A nanobody against serine acetyltransferase

A glutamate on a loop of the target, a bacterial serine acetyltransferase, marked this site: side chains from the nanobody's framework, CDR2 and CDR3 all converged on it. Every structure and binding outcome here was computed, and none was measured. Residues are numbered sequentially along each chain, not by an antibody scheme.

Target sequence: MKLFGAEIPTSVPVGEGFELAHGGFGVVVHSKSQIGKRVKIYPGVTLGRADIYRPASESRFEGIVIEDDVILAPGAKVLCKEGVLMVRRGTVVGANAVLLESTGENEIWAGMPARCVGKRE

Starting nanobody: DVQLQASGGGSVQAGGSLRLSCVASQNISRFFSLGWYRQVPGSQRERVALIVNENIEYAGSVEGRFTISRDNAKNSIYLQMNNLKPEDSAVYYCRAVKSREYWGQGTQVTVSS

Here is the predicted structure of the unmutated complex.
Amino acid sequence: MKLFGAEIPTSVPVGEGFELAHGGFGVVVHSKSQIGKRVKIYPGVTLGRADIYRPASESRFEGIVIEDDVILAPGAKVLCKEGVLMVRRGTVVGANAVLLESTGENEIWAGMPARCVGKRE
Amino acid sequence: DVQLQASGGGSVQAGGSLRLSCVASQNISRFFSLGWYRQVPGSQRERVALIVNENIEYAGSVEGRFTISRDNAKNSIYLQMNNLKPEDSAVYYCRAVKSREYWGQGTQVTVSS
């Protein structure tokens, strides 16, 4: 899907209630992604490989899972080096954060590189 | 809470074929990814074939010879291995990812020259 300034491949499953804030301008989602229910993605978010210096045939990247009720704030970069990176249910990834590892549930992550800075109650 | 049972391994002469099967205890249509991996003693486990969202990828060493497939009605994942070579000898593991990784117990493939 390349309408409205976002690139989300049609092969990416997207759950009910998914919201692209402000039309998702600048959002890029890797085809090996899954987006859960009621996820909200703000402009400038990237779901992608951290190992972009490798050809795809040599990459150990296997996917990115965005679970239900996750919020990816403006400019957040979710970058997976290998295996599957999971952003667990209810977690918020803060603006311009660079997330390089899986989260727990209902957490708040911020910074470059992102770290857990709290819980979402 | 998901169990995977791998089968279909065995001994075969070089150039032969085998079909591996992996049966899941749950409906596989909701899994994020399904795959086959292999491991030779003393080496790291390596990815052989992967299905993610209908994207299918193969290791370069098996491309053109191996085919991964799924049968959602039977909750099964398959690996058809053709033109087998001695270097394909390994323990083959199926893997499925949903909320976490689930691994089969492995099935031995031995290819004689």

Trial 1. Per the model, changing serine 99 to arginine in CDR3 probably raised affinity over the starting design. Serine had offered only a backbone hydrogen bond to target Arg88. Arginine kept it and added salt bridges to target Glu67 and Glu105, which apparently outweighed the nearby positive charges of Arg88 and Arg89. This variant became the current lead.

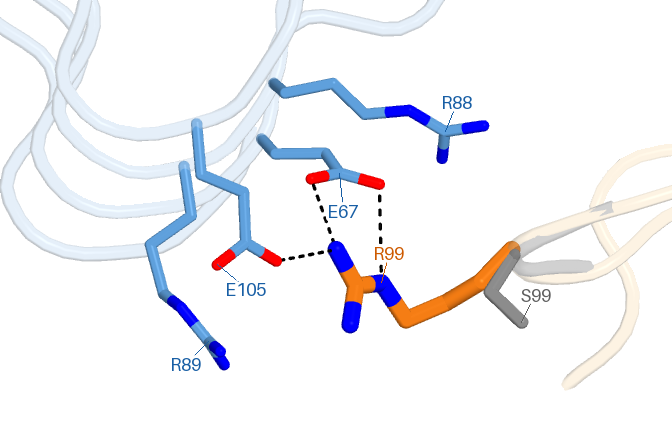
Serine 99 to arginine near target Glu67, Arg88, Arg89 and Glu105, with the old side chain gray, the new one orange and target residues blue. These views use one predicted model apiece and draw its polar contacts as dashes; only those that persist from model to model count as bonds in the text.

Trial 2. Phenylalanine 32 to tryptophan, in CDR1, amounted to a large downgrade in predicted binding. The binder's phenylalanine had rested against target Lys32, Ser33, Gln34, Gly63, Val65 and Val84. With tryptophan, no reliable complex emerged, perhaps because the double ring was too bulky for that surface.

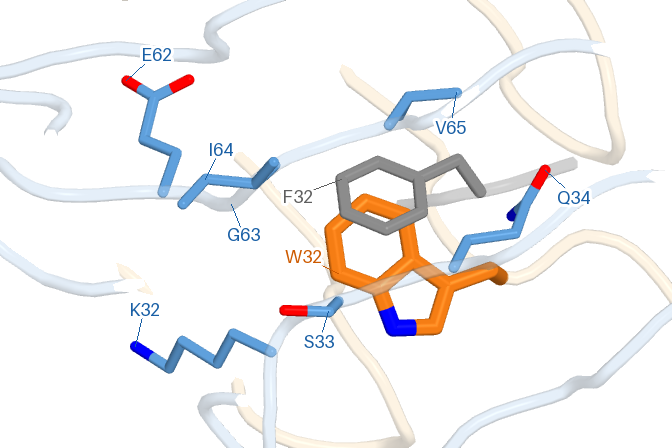
Phenylalanine 32 to tryptophan beside target Lys32, Gln34, Gly63 and Val65.

Trial 3. After phenylalanine 32 to histidine, the binder was expected to bind much more loosely. Histidine still touched target Gln34, Val65 and Val84, and hydrogen-bonded to Gln34 and the Glu62 backbone. But it left Lys32, Ser33 and Gly63, while binder Leu50 and Glu57 lost their packing. New polar bonds seemed a poor trade for a broad hydrophobic fit.

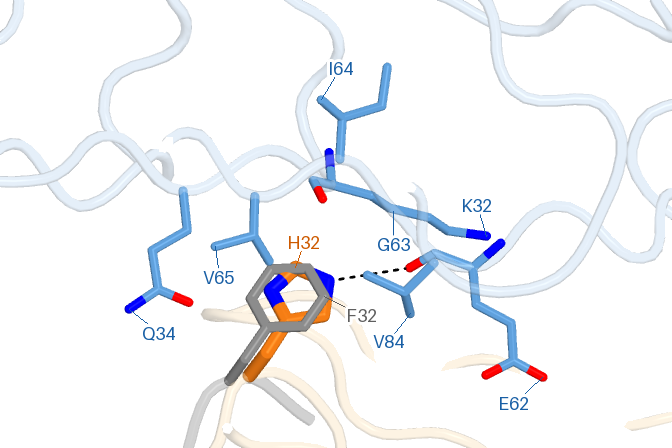
Phenylalanine 32 to histidine near target Gln34, Glu62, Val65 and Val84.

Trial 4. The call for isoleucine 28 to leucine, arginine 95 to lysine and glutamate 101 to lysine together was that predicted binding went up. In CDR3, Lys95 kept arginine's salt bridge to target Glu62. Positions 28 (CDR1) and 101 (CDR3) made no lasting contact before or after. The contacts did not explain the gain, and no single substitution could be credited. All three were carried forward.

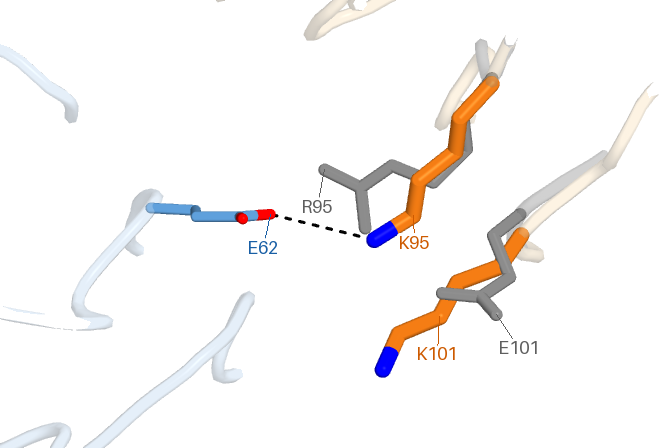
Arginine 95 to lysine and glutamate 101 to lysine, with target Glu62.

Trial 5. Per the model, leucine 50 to lysine in CDR2 probably impaired recognition severely. Leucine had lain against target Glu62, and the variant could not be placed with confidence. Although lysine might seem a natural partner for glutamate, binder Arg47 and Lys95 already paired with it, so another cation may have crowded them.

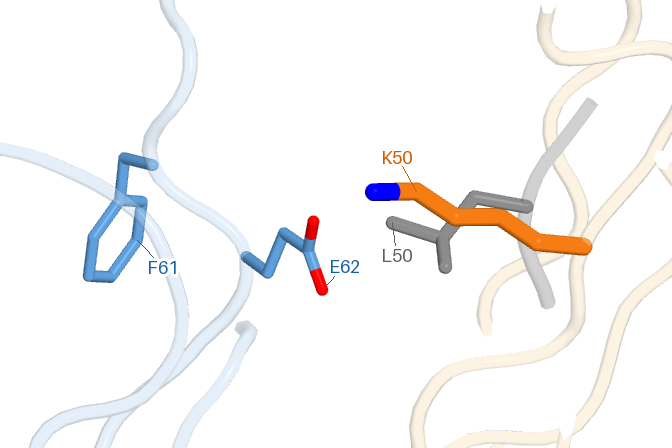
Leucine 50 to lysine beside target Phe61 and Glu62.

Trial 6. Combining phenylalanine 32 to isoleucine, asparagine 53 to isoleucine and arginine 99 to lysine probably lowered affinity sharply, by the model's estimate. No dependable binding mode remained. In CDR2, Asn53 had touched target Pro13 and hydrogen-bonded to the backbone of Ser31 and Ser33, which an isoleucine side chain cannot do. The ring at 32 went too, so blame could not be assigned.

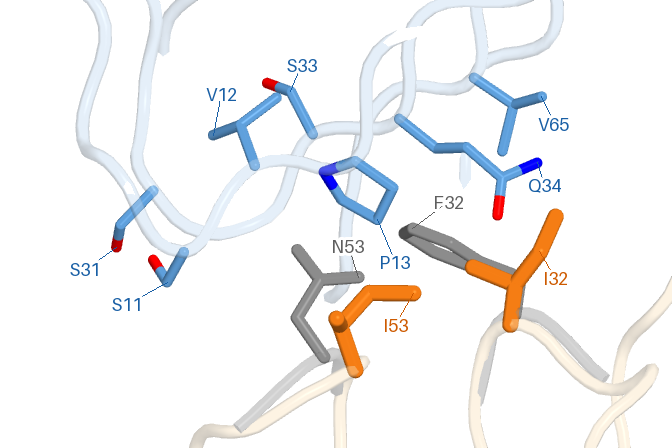
Phenylalanine 32 and asparagine 53 each changed to isoleucine, laid onto the earlier pose near target Pro13, Ser31, Ser33 and Val65.

Trial 7. Valine 97 to phenylalanine, in CDR3, counted as a downgrade to modelled binding. The ring kept valine's contact with target Val84 and reached Met86, as did binder Arg99. However, binder Phe32 lost touch with target Lys32 and Ser33, suggesting that the added bulk disturbed a more valuable fit. The current lead kept valine.

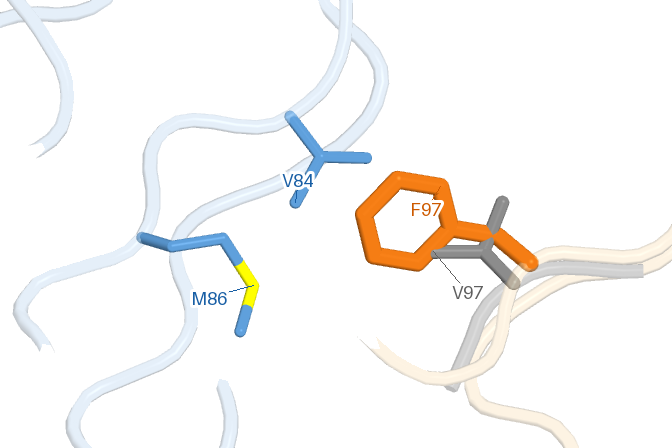
Valine 97 to phenylalanine beside target Val84 and Met86.

Trial 8. After phenylalanine 32 to leucine, leucine 50 to isoleucine and asparagine 53 to tyrosine, predicted binding was far looser. No convincing complex formed. The substitutions shrank the group facing the target's valines, altered the branching beside Glu62 and replaced a compact hydrogen-bonding amide with a ring. Any of these could have mattered.

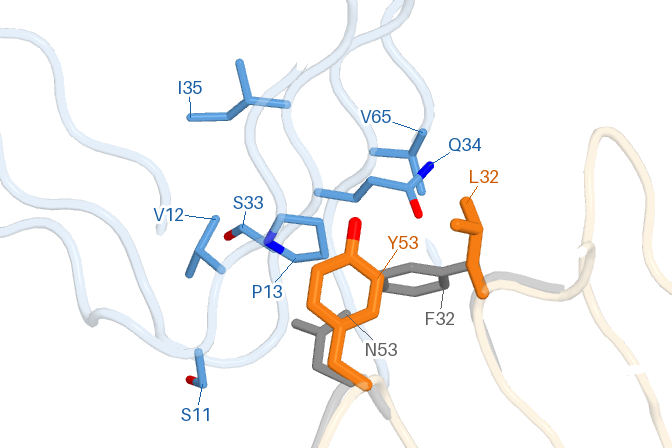
Phenylalanine 32 to leucine and asparagine 53 to tyrosine, laid onto the earlier pose near target Pro13, Ser33, Gln34 and Val65.

Trial 9. For arginine 99 to leucine, the computed call was that binding fell steeply. Leucine could not pair with target Glu67 or Glu105, and the binder's placement became uncertain. Lost charge was probably only part of the reason, since the original serine had also been neutral; a hydrophobic side chain may have suited this charged patch especially badly.

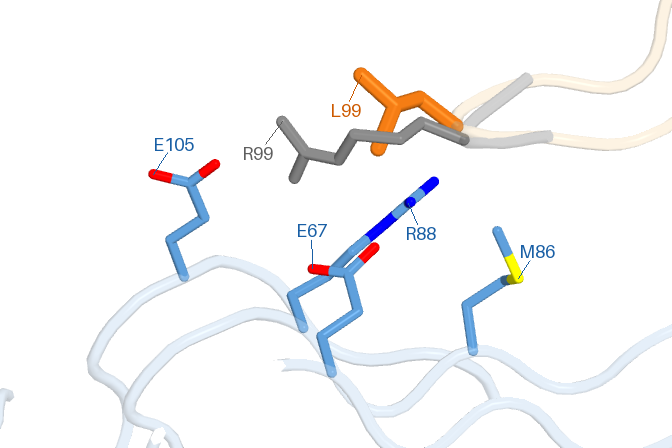
Arginine 99 to leucine near target Glu67, Met86, Arg88 and Glu105.

Trial 10. Per the model, phenylalanine 32 to tryptophan, now made on the updated lead, probably impaired recognition greatly. Again the phenylalanine's packing around target Gln34 and Val65 gave way to no trustworthy arrangement. The substitutions from trial 4 had evidently not made room for a larger ring.

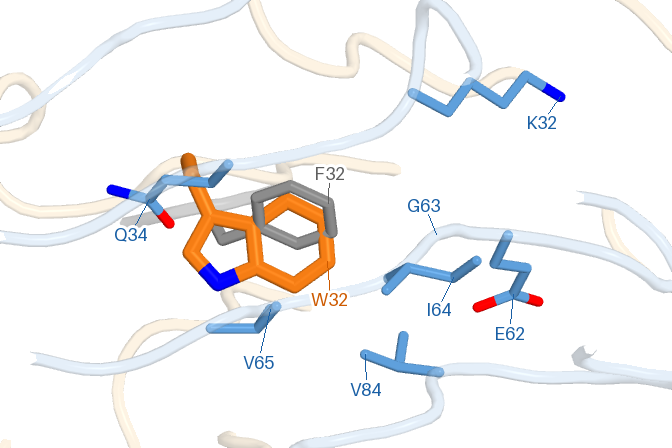
Phenylalanine 32 to tryptophan near target Gln34, Gly63, Val65 and Val84.

Trial 11. The model suggested that phenylalanine 32 to arginine, glutamate 57 to serine and arginine 99 to asparagine together cut affinity drastically. The complex was left undefined. The variant put a charge where a ring had met the target's valines, and removed the charges that had paired Glu57 (CDR2) with target Lys32 and Arg99 with Glu67 and Glu105. These effects could not be separated.

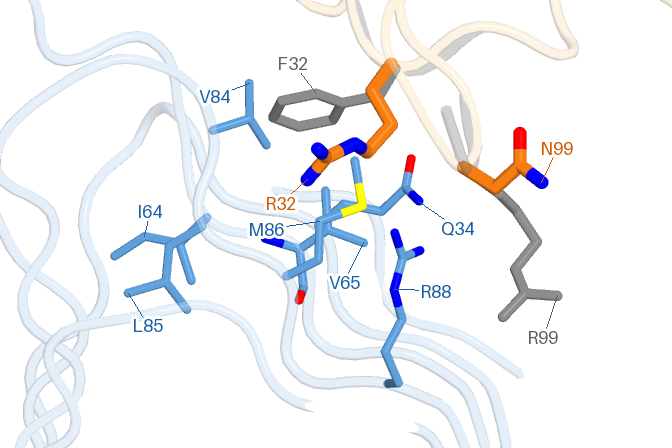
Phenylalanine 32 to arginine and arginine 99 to asparagine, laid onto the earlier pose near target Gln34, Val65, Val84 and Arg88.

Trial 12. Glutamate 57 to aspartate was an upgrade to predicted binding. The shorter acid gave up packing against target Lys32 but kept the salt bridge, and binder Arg47 no longer sat near that lysine's like charge. Binder Asn53 gained contact with target Ser11, and Asn55 hydrogen-bonded to both the side chain and backbone of Ser31. CDR2 may simply have seated better. This became the current lead.

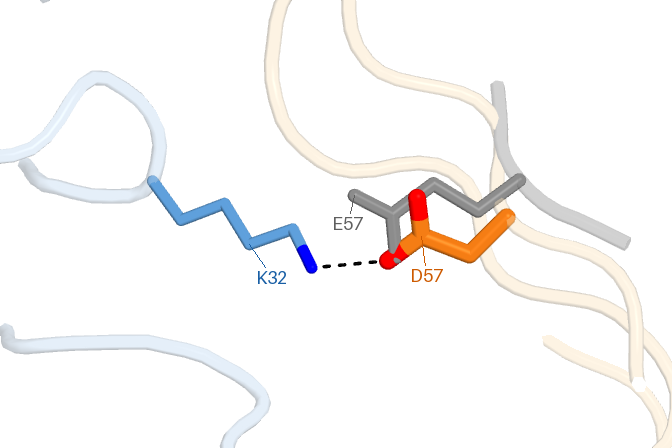
Glutamate 57 to aspartate beside target Lys32.

Trial 13. After phenylalanine 32 to leucine, leucine 50 to tyrosine and arginine 99 to tyrosine, the binder was predicted to hold far less tightly. It found no credible position. The ring against target Val65, the leucine against Glu62 and the cation pairing with Glu67 and Glu105 had all gone at once, leaving the cause unresolved.

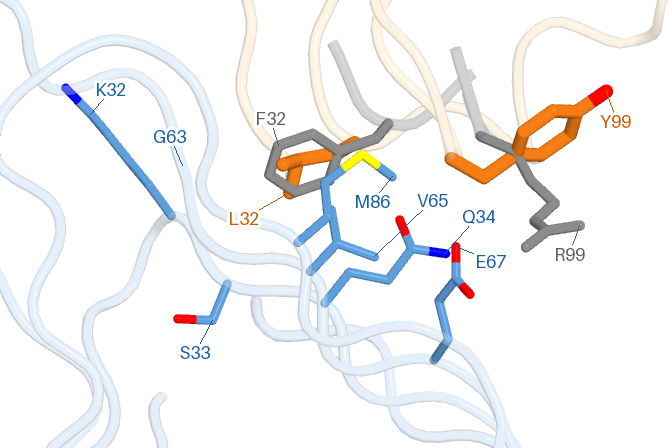
Phenylalanine 32 to leucine and arginine 99 to tyrosine near target Lys32, Gln34, Val65 and Glu67.

Trial 14. The prediction for leucine 50 to arginine was that binding went far down. As with lysine, leucine's contact with target Glu62 was replaced by no well-defined complex. Both results suggested that a long cation fitted poorly beside a glutamate that already had positive partners.

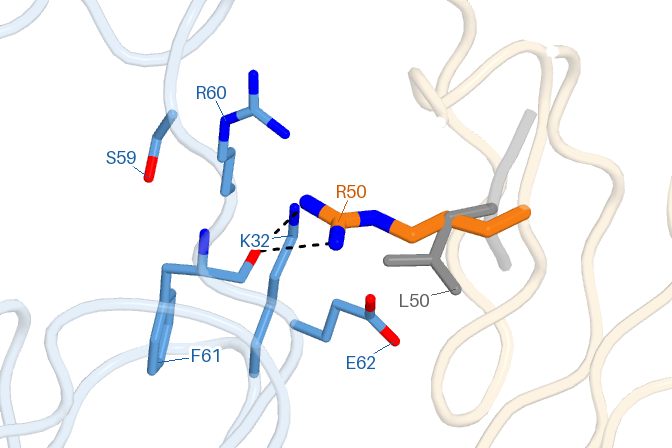
Leucine 50 to arginine near target Lys32, Arg60, Phe61 and Glu62.

Trial 15. Per the model, asparagine 55 to serine in CDR2 probably left recognition about intact. Serine still touched target Lys32 but lost the hydrogen bonds to Ser31. Those bonds therefore seemed dispensable, and were unlikely to explain trial 12 alone. The current lead kept asparagine.

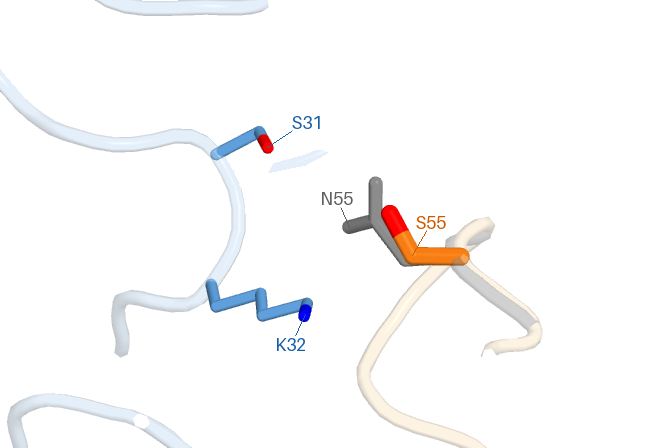
Asparagine 55 to serine beside target Ser31 and Lys32.

Trial 16. Arginine 99 to tyrosine, on its own, probably lowered affinity in the model. Tyrosine retained the backbone hydrogen bond to target Arg88 but lost the salt bridges to Glu67 and Glu105. Escaping the nearby target arginines apparently did not compensate, and Arg99 stayed.

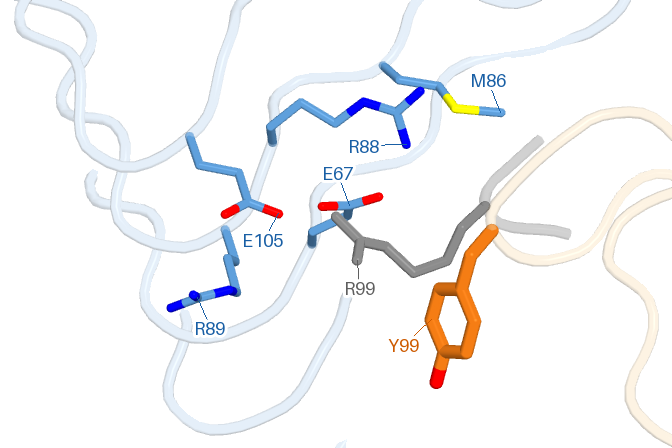
Arginine 99 to tyrosine near target Glu67, Arg88, Arg89 and Glu105.

The best design came from trial 12 and carried Leu28, Asp57, Lys95, Arg99 and Lys101. It was predicted to bind far better than the start, with a confidently modelled interface.

Final nanobody: DVQLQASGGGSVQAGGSLRLSCVASQNLSRFFSLGWYRQVPGSQRERVALIVNENIDYAGSVEGRFTISRDNAKNSIYLQMNNLKPEDSAVYYCKAVKRRKYWGQGTQVTVSS

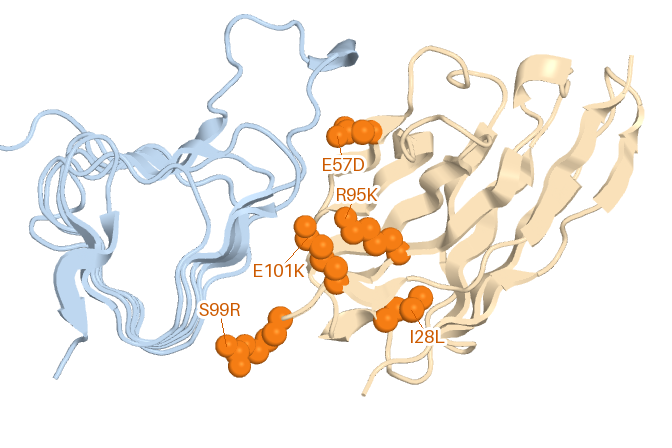
The final complex, with the target pale blue, the binder pale orange and side chains that differ from the start as orange spheres.

The predictions favored a binder with phenylalanine at 32, spread over the target surface around Gln34, Val65 and Val84, and arginine at 99, reaching target Glu67 and Glu105. They favored a short acid at 57 for target Lys32, and leucine at 50 against target Glu62. That glutamate was also held by binder Tyr37, Arg47 and a cation at 95, though the first two were never varied. Asn53 bonded to the target backbone but was never tested alone, while position 55 accepted serine. The predictions argued against tryptophan or histidine at 32, positive charge at 50, a bulky ring at 97, and leucine or tyrosine at 99.